# Interface edits in a nanobody against a bacterial Hpt domain-containing protein

Target sequence: MLNQQTRRDPQPAISVQIDESLKDLIPGFLENRKKDVEKIRLALEQADFSVIQTLGHRMKGDGGGYGFDGIGEIGAALELAAARRDCESIHRQLAKLADYLDRIHITYVS

Starting nanobody (VHH) sequence: QVQLQESGGGLVQAGGSLRLSCAASGSIPSDYDMGWYRQAPGKQREFVAISIGQNLVYAGSVKGRFTISRDNAKNTVYLQMNSLEPEDTAVYYCNVEDRFGSYWGQGTQVTVSA

Predicted starting complex, target first:
């Protein structure tokens, strides 16, 4: 079990510290970001870059504002990629968003 | 509390049309999106369409057949459903989303017979 083959290559948890005053709001915030993954996937399939730009812009502002820097960075990249109609970049950022949302572990701090 | 009132569901033959309406009232968020989800028996609730600002997003299975529209003055969203197929049979739920929440109507049944 302890040989290097058992050195797991798991996706490490992404530690996020959030102000305790936001504790009641964060589950809903994150659930809505999970819905955004599907909306962006559909918009990309339909070549609807204005939707992706809008959702990216919202994530850029909200992610950073509430302590989810990873969401903020992905949002900024999505907004830029959508403005350029860069489908490959949007695919990559969408995958990063889904992965980030699956891996975050939140600690609420006072 | 935001209250959502759905209407327009019913029974229709394949190839037919229905128009759903959903009006929001009460404590309506200042920034919000409105849309539709549906749930068929034994399946998970799935996305149908949403109005995001002036942008419209559709599930692939309904694009070209369904049209979402929004009357902001009435806080109302509509779903025009054309060329209905039996697989469109589901309870259709109105959805309002803001930054931190998702609010649901009680649903309206749509049944499409062969």
């Amino acid at each position: 079990m302890l040989n290097q083959q058992t050195r797991r290559d798991p996706q490490p948890a992404i530690s996020v510290q959030i102000d305790e005053s936001l504790k009641d709001l964060i589950p809903g915030f994150l659930e809505n970001r999970k819905k955004d993954v599907e909306k962006i996937r559909l918009a990309l399939e339909q070549a609807d870059f204005s939707v992706i730009q809008t959702l990216g812009h919202r994530m850029k502002g909200d992610g950073g504002g509430y302590g989810f820097d990873g969401i903020g960075e992905i949002g900024a990249a999505l907004e830029l990629a959508a403005a350029r109609r860069d489908c490959e970049s949007i695919h990559r950022q969408l995958a990063k968003l889904a992965d980030y949302l699956d891996r975050i572990h939140i600690t609420y701090v006072s | 509390q935001v209250q959502l009132q759905e209407s327009g569901g019913g029974l229709v033959q394949a190839g037919g049309s229905l128009r759903l309406s959903c009006a929001a009232s009460g404590s309506i968020p200042s920034d919000y999106d409105m849309g539709w989800y549906r749930q068929a028996p034994g399946k998970q609730r799935e996305f149908v369409a949403i109005s995001i600002g002036q942008n419209l997003v559709y599930a692939g299975s309904v694009k070209g057949r369904f049209t979402i529209s929004r009357d902001n003055a009435k806080n109302t969203v509509y779903l025009q459903m054309n060329s209905l197929e039996p697989e469109d049979t589901a309870v259709y739920y109105c959805n309002v989303e803001d930054r931190f929440g998702s609010y649901w109507g009680q649903g309206t049944q749509v049944t499409v017979s062969a």

The site is almost entirely helical. It runs from target L25, G28 and F29 through a polar stretch (N32, R33, K35, D36, K39) to L42, A43, Q46 and the loop residue D48, then continues through S50, V51, T54, L55, R58, D62 and Y66. The binder's CDR3 faces both ends of this range, and its CDR2 covers much of the middle. Residues are numbered sequentially along each chain, not by an antibody scheme.

All structures are computer models, and every effect on binding is predicted from them rather than measured. Each mutant is made from the running best and compared with it, beginning with the starting nanobody. Edits always refer to binder residues.

## E97I

E97I is predicted to weaken binding sharply. The CDR3 glutamate forms salt bridges with target K35 and K39, which isoleucine cannot replace. The mutant has no reliable modelled pose, so its contacts are unknown. Since this is a lone edit, a reasonable inference is that these lysines need a polar, preferably acidic, partner. E97 stays.

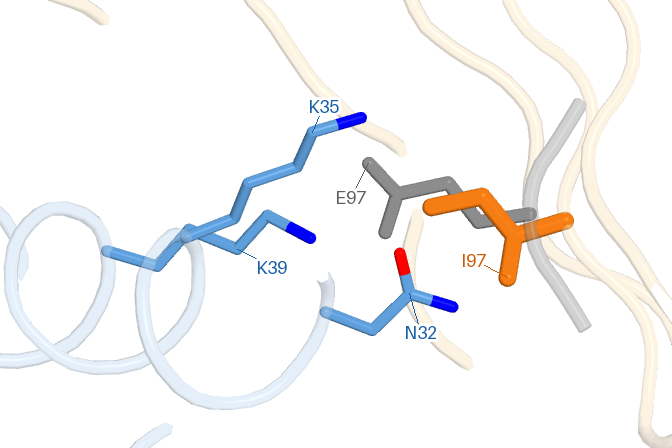
E97I laid onto the earlier design's pose near target N32, K35 and K39, with the old side chain in gray, the new one in orange and target residues in blue. Each close-up shows one of several predicted models, with close polar atoms joined by dashes; the description keeps to bonds found in a majority of the models.

## Y58N/R99Q

Predicted affinity falls steeply with Y58N/R99Q. CDR2 position 58 hydrogen-bonds to target Q46 through its backbone, and asparagine preserves that bond. In CDR3, R99 lies against target F29, D62 and Y66, with a salt bridge to D62 and a hydrogen bond to Y66. Glutamine touches and hydrogen-bonds to D62 and Y66 and adds a backbone bond to target N32, but gives up the charge pairing and the F29 contact. Binder K63 also stops resting on target Q46. Either edit could be responsible, and neither is kept.

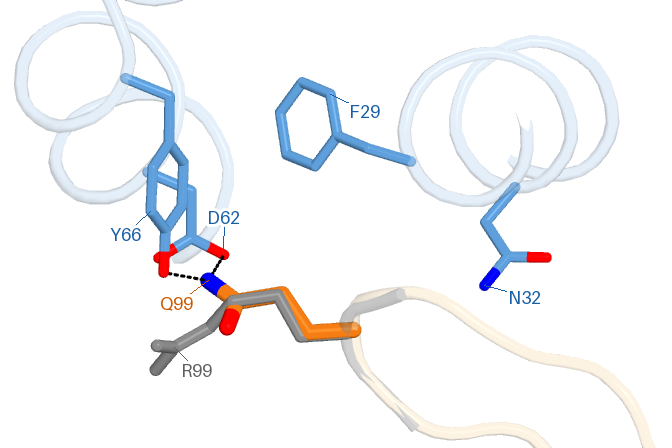
R99Q with target F29, N32, D62 and Y66.

## Y58V/S102Q

Y58V/S102Q leaves predicted affinity about the same. Valine retains the backbone bond to target Q46, suggesting that the tyrosine ring is dispensable. Glutamine at CDR3 position 102 keeps serine's hydrogen bond to target K35 and also lies along that lysine. Meanwhile binder E97 loses its salt bridge to K35, settles against target N32 and approaches the like charge of target D36. These gains and losses may cancel, and the running best is unchanged.

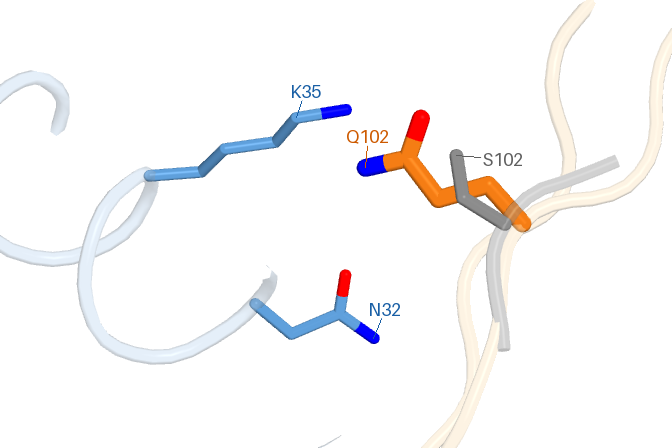
S102Q with target N32 and K35.

## I52D/R99K

The calculation strongly disfavors I52D/R99K. I52, in CDR2, makes a hydrophobic contact with target L55, and aspartate would put a charge beside that leucine. Lysine keeps the positive charge that R99 offers target D62, but has less reach and hydrogen-bonding capacity. No dependable pose emerges to show which change matters, and both are dropped.

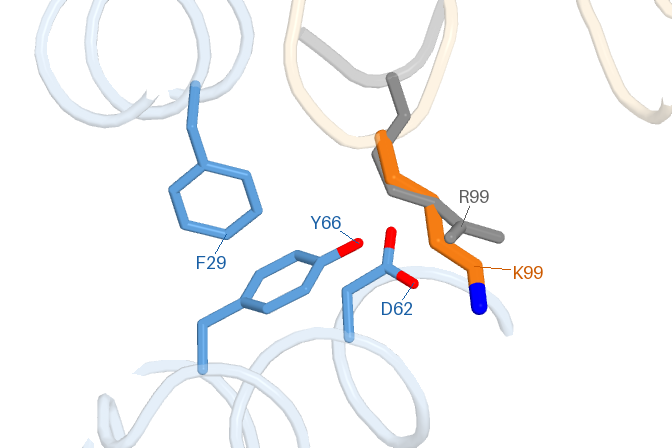
R99K with target F29, D62 and Y66.

## N55F/D98N/R99N/F100I

N55F/D98N/R99N/F100I is predicted to weaken binding greatly. Phenylalanine at CDR2 position 55 still touches target S50 and V51 but lacks asparagine's hydrogen bonds to S50 and T54. In CDR3, N98 retains the backbone bond to target N32, and I100 meets target L25, F29 and Y66, as F100 does. N99 touches target D62 and gains a backbone bond to target R33, while losing the salt bridge and the contacts with F29 and Y66. The visible losses are at positions 55 and 99, but their effects cannot be separated. None of the edits is kept.

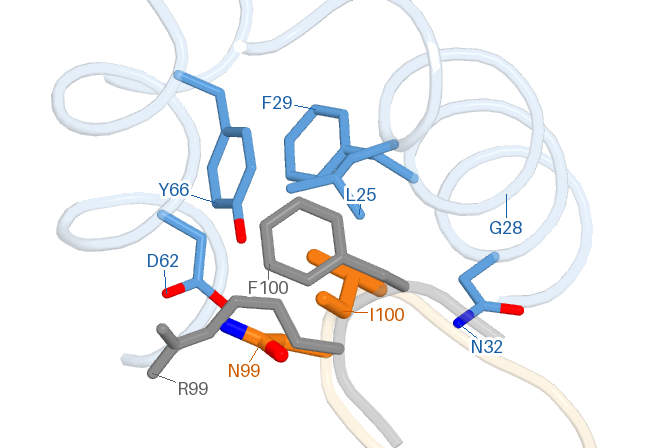
R99N and F100I with target L25, G28, F29, N32, D62 and Y66.

## F100L

With F100L, predicted affinity is essentially unchanged. Phenylalanine sits against the hydrophobic patch of target L25, F29 and Y66. Leucine still reaches L25 and Y66, and trades the packing on F29 for a hydrogen bond between the backbones. Elsewhere, binder N55 no longer presses against target S50. The patch apparently does not require an aromatic partner, but leucine offers no advantage, so F100 remains.

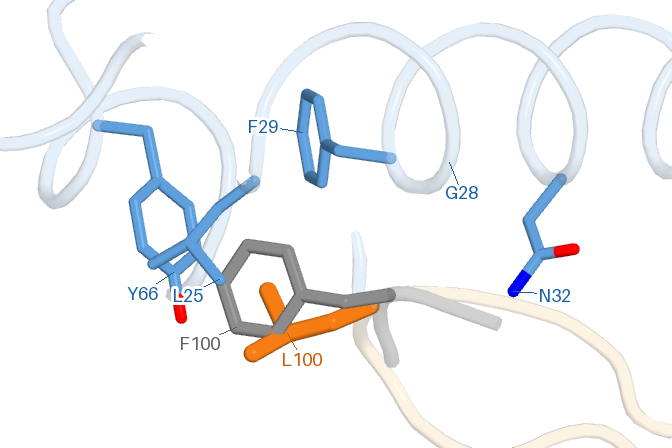
F100L with target L25, G28, F29, N32 and Y66.

## N55F/V57N/Y58H/F100Y

Predicted affinity drops far below the running best for N55F/V57N/Y58H/F100Y. The mutant cannot be placed on the target with confidence, so only the chemistry can be compared. N55F removes the group that hydrogen-bonds to target S50 and T54, and V57N makes a hydrophobic contact with target V51 polar. Y58H alters a residue that binds target Q46 by its backbone, while F100Y brings a hydroxyl to the patch around target F29. No single cause can be assigned, and the set is discarded.

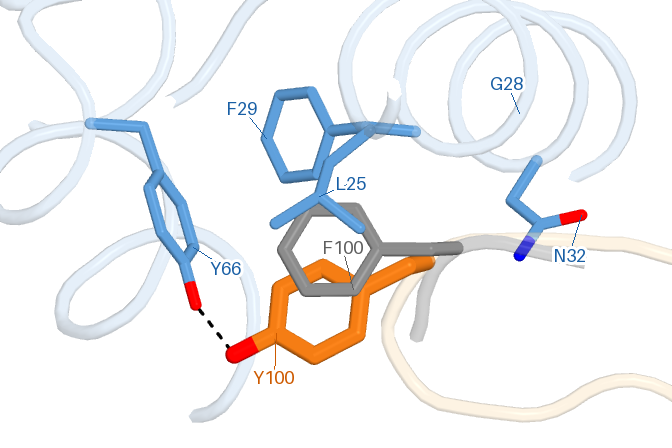
F100Y with target L25, G28, F29, N32 and Y66.

## R99V/S102N

R99V/S102N is predicted to strengthen binding. Valine gives up arginine's salt bridge to target D62 and hydrogen bond to Y66, yet stays in contact with F29, D62 and Y66 and gains a backbone bond to target R33. N102 keeps the hydrogen bond to target K35 and adds one to target N32.

The D62 salt bridge is therefore not essential. A compact side chain may let the loop sit closer to the helix, although asparagine at 99 also bonds to R33 in a strongly disfavored mutant. The gain belongs to the pair of edits, and both enter the running best.

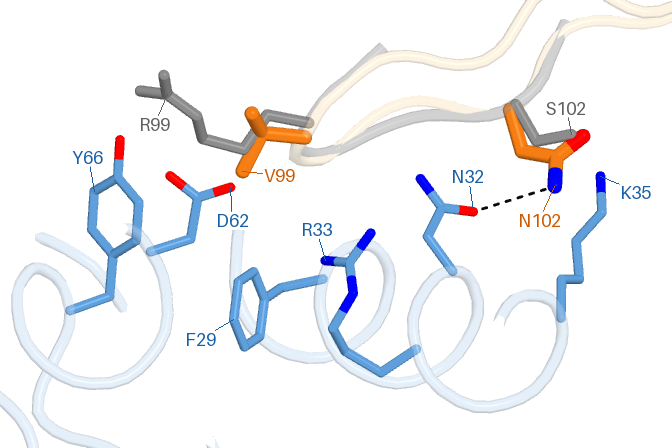
R99V and S102N with target F29, N32, R33, K35, D62 and Y66.

## V57L

Predicted affinity rises with V57L. Valine at this CDR2 position touches target V51, whereas the longer leucine lies against target K39, L42 and A43. Binder I52 loses its contact with target L55, but the balance is still favorable. Because the edit is isolated, the gain can be credited to leucine, probably through better coverage of the nonpolar surface formed by L42, A43 and the aliphatic part of K39. V57L is carried forward.

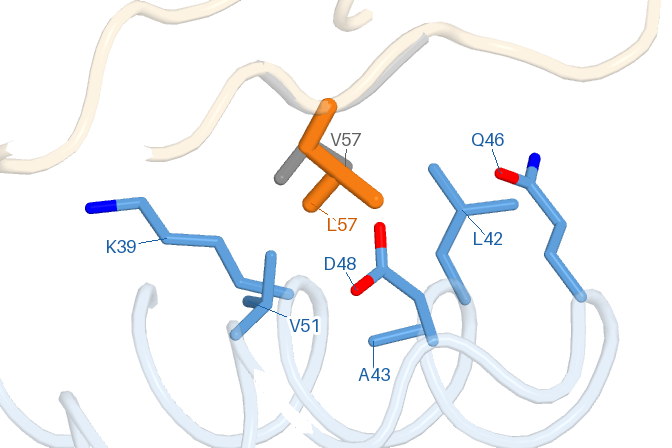
V57L with target K39, L42, A43, Q46, D48 and V51.

## Y58H/N95S/D98G/V99S

Y58H/N95S/D98G/V99S has little net effect on predicted binding. H58 and G98 preserve the backbone bonds to target Q46 and N32, respectively, while N95S removes a CDR3 hydrogen bond to target K35. S99 keeps the backbone bond to target R33 and exchanges valine's packing for a hydrogen bond to target D62.

Elsewhere, binder K63 gains contact with Q46, binder G101 loses its bond to N32, and binder E97 withdraws from N32 and the repulsive D36. Positions 58 and 98 seem to work mainly through their backbones, and position 99 can evidently be small and polar in this setting. The running best stands.

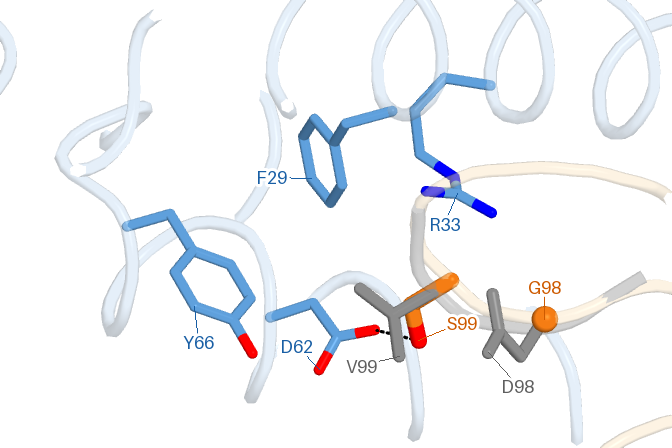
V99S and D98G with target F29, R33, D62 and Y66.

## G53L/L57R

G53L/L57R is heavily disfavored by the calculation. G53, in CDR2, only grazes target R58, and leucine there adds bulk and restricts the backbone. Arginine at 57 would replace the hydrophobic contact with target K39, L42 and A43 by a positive charge near the lysine. Both are plausible liabilities, but the modelled pose is too uncertain to confirm either. Neither edit is adopted.

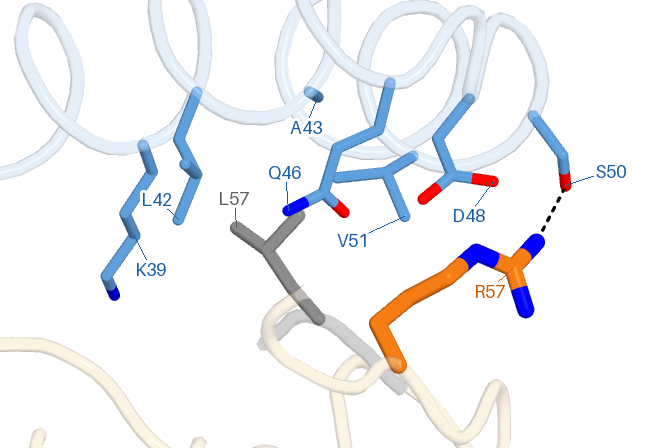
L57R with target K39, L42, A43, Q46, D48, S50 and V51.

## D33Y/L56I/L57F/F100M

A large fall in predicted affinity accompanies D33Y/L56I/L57F/F100M. D33Y removes the CDR1 carboxylate that pairs with target R58, and L57F puts a rigid ring where leucine fits against target K39, L42 and A43. L56I changes a residue that scarcely reaches target D48 and V51, and F100M offers a flexible chain to target L25, F29 and Y66. With no trustworthy pose, the new contacts are unknown. The running best is retained.

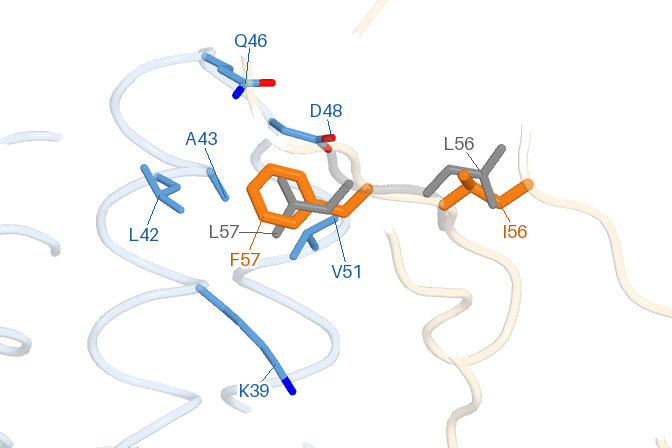
L57F and L56I with target K39, L42, A43, Q46, D48 and V51.

## D31N/N55L/L56A/G101N

The calculation favors D31N/N55L/L56A/G101N. Leucine at 55 lies on target S50 and V51 without asparagine's hydrogen bonds to S50 and T54, and binder I52 regains its contact with target L55. The other edits change little that is visible. CDR1 position 31 has no persistent target contact before or after, position 56 remains marginal to target D48 and V51, and N101 keeps glycine's backbone bond to target N32.

Better hydrophobic packing along CDR2 is a possible explanation, though no edit is isolated. Phenylalanine at 55 loses the same hydrogen bonds, so their loss alone is unlikely to explain the poor predictions for the N55F mutants. All four edits join the running best.

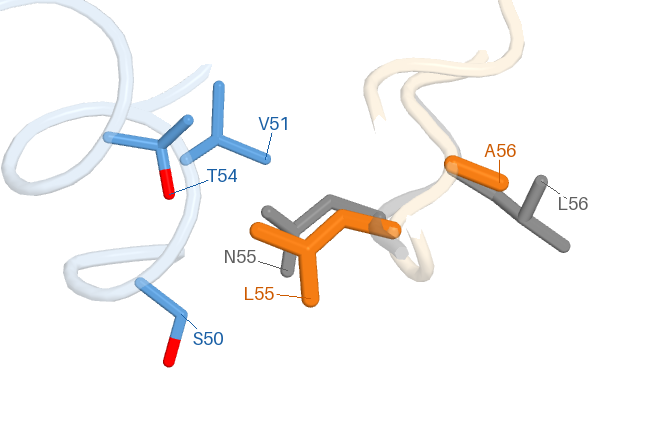
N55L and L56A with target S50, V51 and T54.

## D33V/A56V

D33V/A56V is predicted to weaken binding. Valine at 33 loses the salt bridge to target R58 and hardly reaches that residue. V56, like alanine, only brushes target D48 and V51, and binder I50 gains a contact with target K39. The lost charge pair is the likelier cause, consistent with the mutant containing D33Y, although position 33 is never changed alone. D33 and A56 stay.

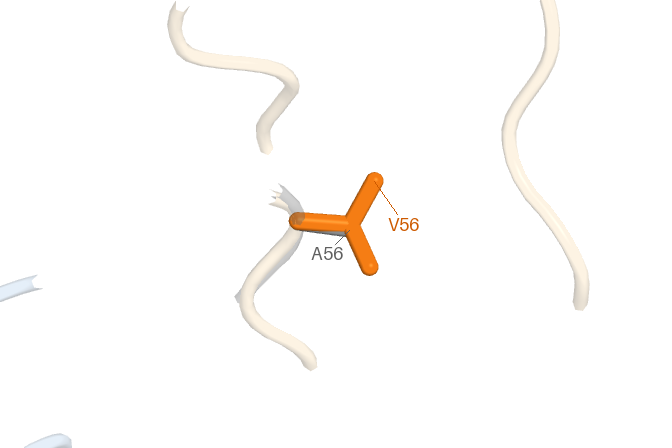
A56V, with no target residue close enough to be drawn.

## F100M

F100M makes no appreciable difference to predicted affinity. Methionine covers target L25, F29 and Y66 just as phenylalanine does, so a flexible hydrophobic chain appears sufficient. This suggests that the large loss with D33Y/L56I/L57F/F100M comes from its other edits, though the background differs. F100 is kept.

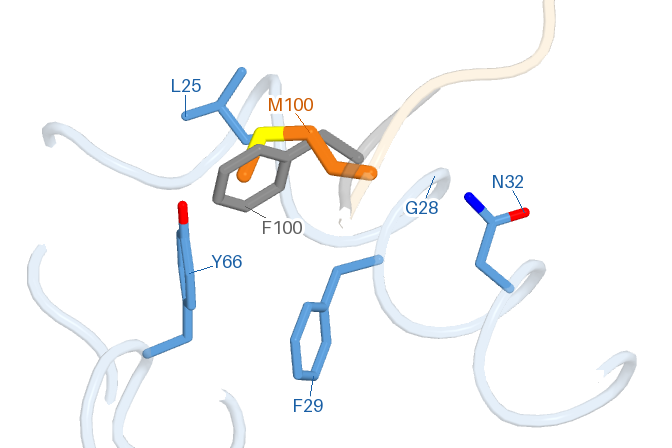
F100M with target L25, G28, F29, N32 and Y66.

## A59L/F100H

Predicted affinity holds about level with A59L/F100H. Alanine at CDR2 position 59 skims target L42 and Q46, and leucine only skims Q46, so the extra bulk finds no real partner. Histidine at 100 stays against target L25 and F29 and replaces the packing on Y66 with a hydrogen bond, which may offset its greater polarity. Neither edit is carried forward.

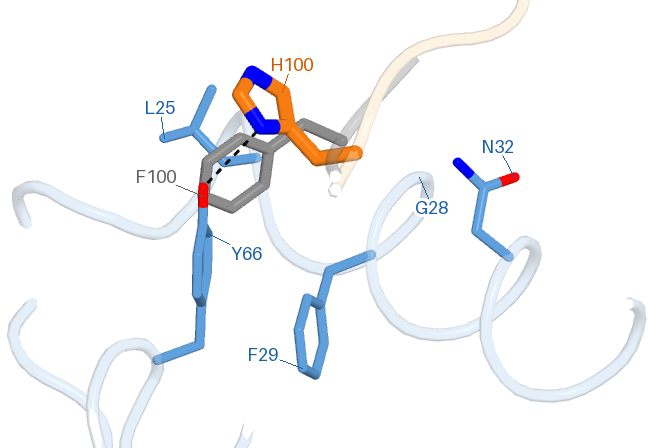
F100H with target L25, G28, F29, N32 and Y66.

## The resulting design

The best design overall carries D31N/N55L/L56A/V57L/R99V/G101N/S102N. Its predicted affinity is far above that of the starting nanobody, and its interface is modelled with confidence.

Final sequence: QVQLQESGGGLVQAGGSLRLSCAASGSIPSNYDMGWYRQAPGKQREFVAISIGQLALYAGSVKGRFTISRDNAKNTVYLQMNSLEPEDTAVYYCNVEDVFNNYWGQGTQVTVSA

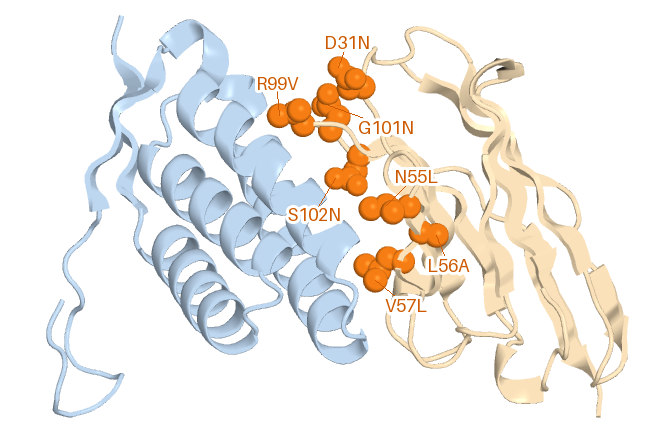
The whole final complex, with the target in pale blue, the binder in pale orange and side chains that differ from the start as orange spheres.

## What the predictions favor at this site

The predictions favor acidic binder residues opposite the target's basic ones: E97 at K35 and K39, and, on less direct evidence, D33 at R58. Binder N102 adds hydrogen bonds to target N32 and K35. In the binder framework, Y37 bonds to target K35, K63 bonds to target Q46 and F47 rests on target L42, although none of these is varied.

In CDR2, medium-sized aliphatic side chains are favored. The clearest case is binder L57 against target K39, L42 and A43. It is accompanied by binder L55 on target S50 and V51, and binder I52 on target L55.

In CDR3, position 99 needs no positive charge, and a compact valine or serine is compatible with target D62 while the backbone bonds to target R33. Position 100 covers target L25, F29 and Y66, with phenylalanine, leucine, methionine and histidine predicted to serve about equally. Binder positions 58, 98 and 101 bond to target Q46 or N32 through their backbones and appear to tolerate different side chains.

The calculation most directly argues against replacing E97 with a hydrophobic residue. It also cautions against removing the charge at 33, introducing charge at 52 or 57, making 57 polar, or adding bulk at 53 or phenylalanine at 55 or 57, though these changes appear only in combination with others.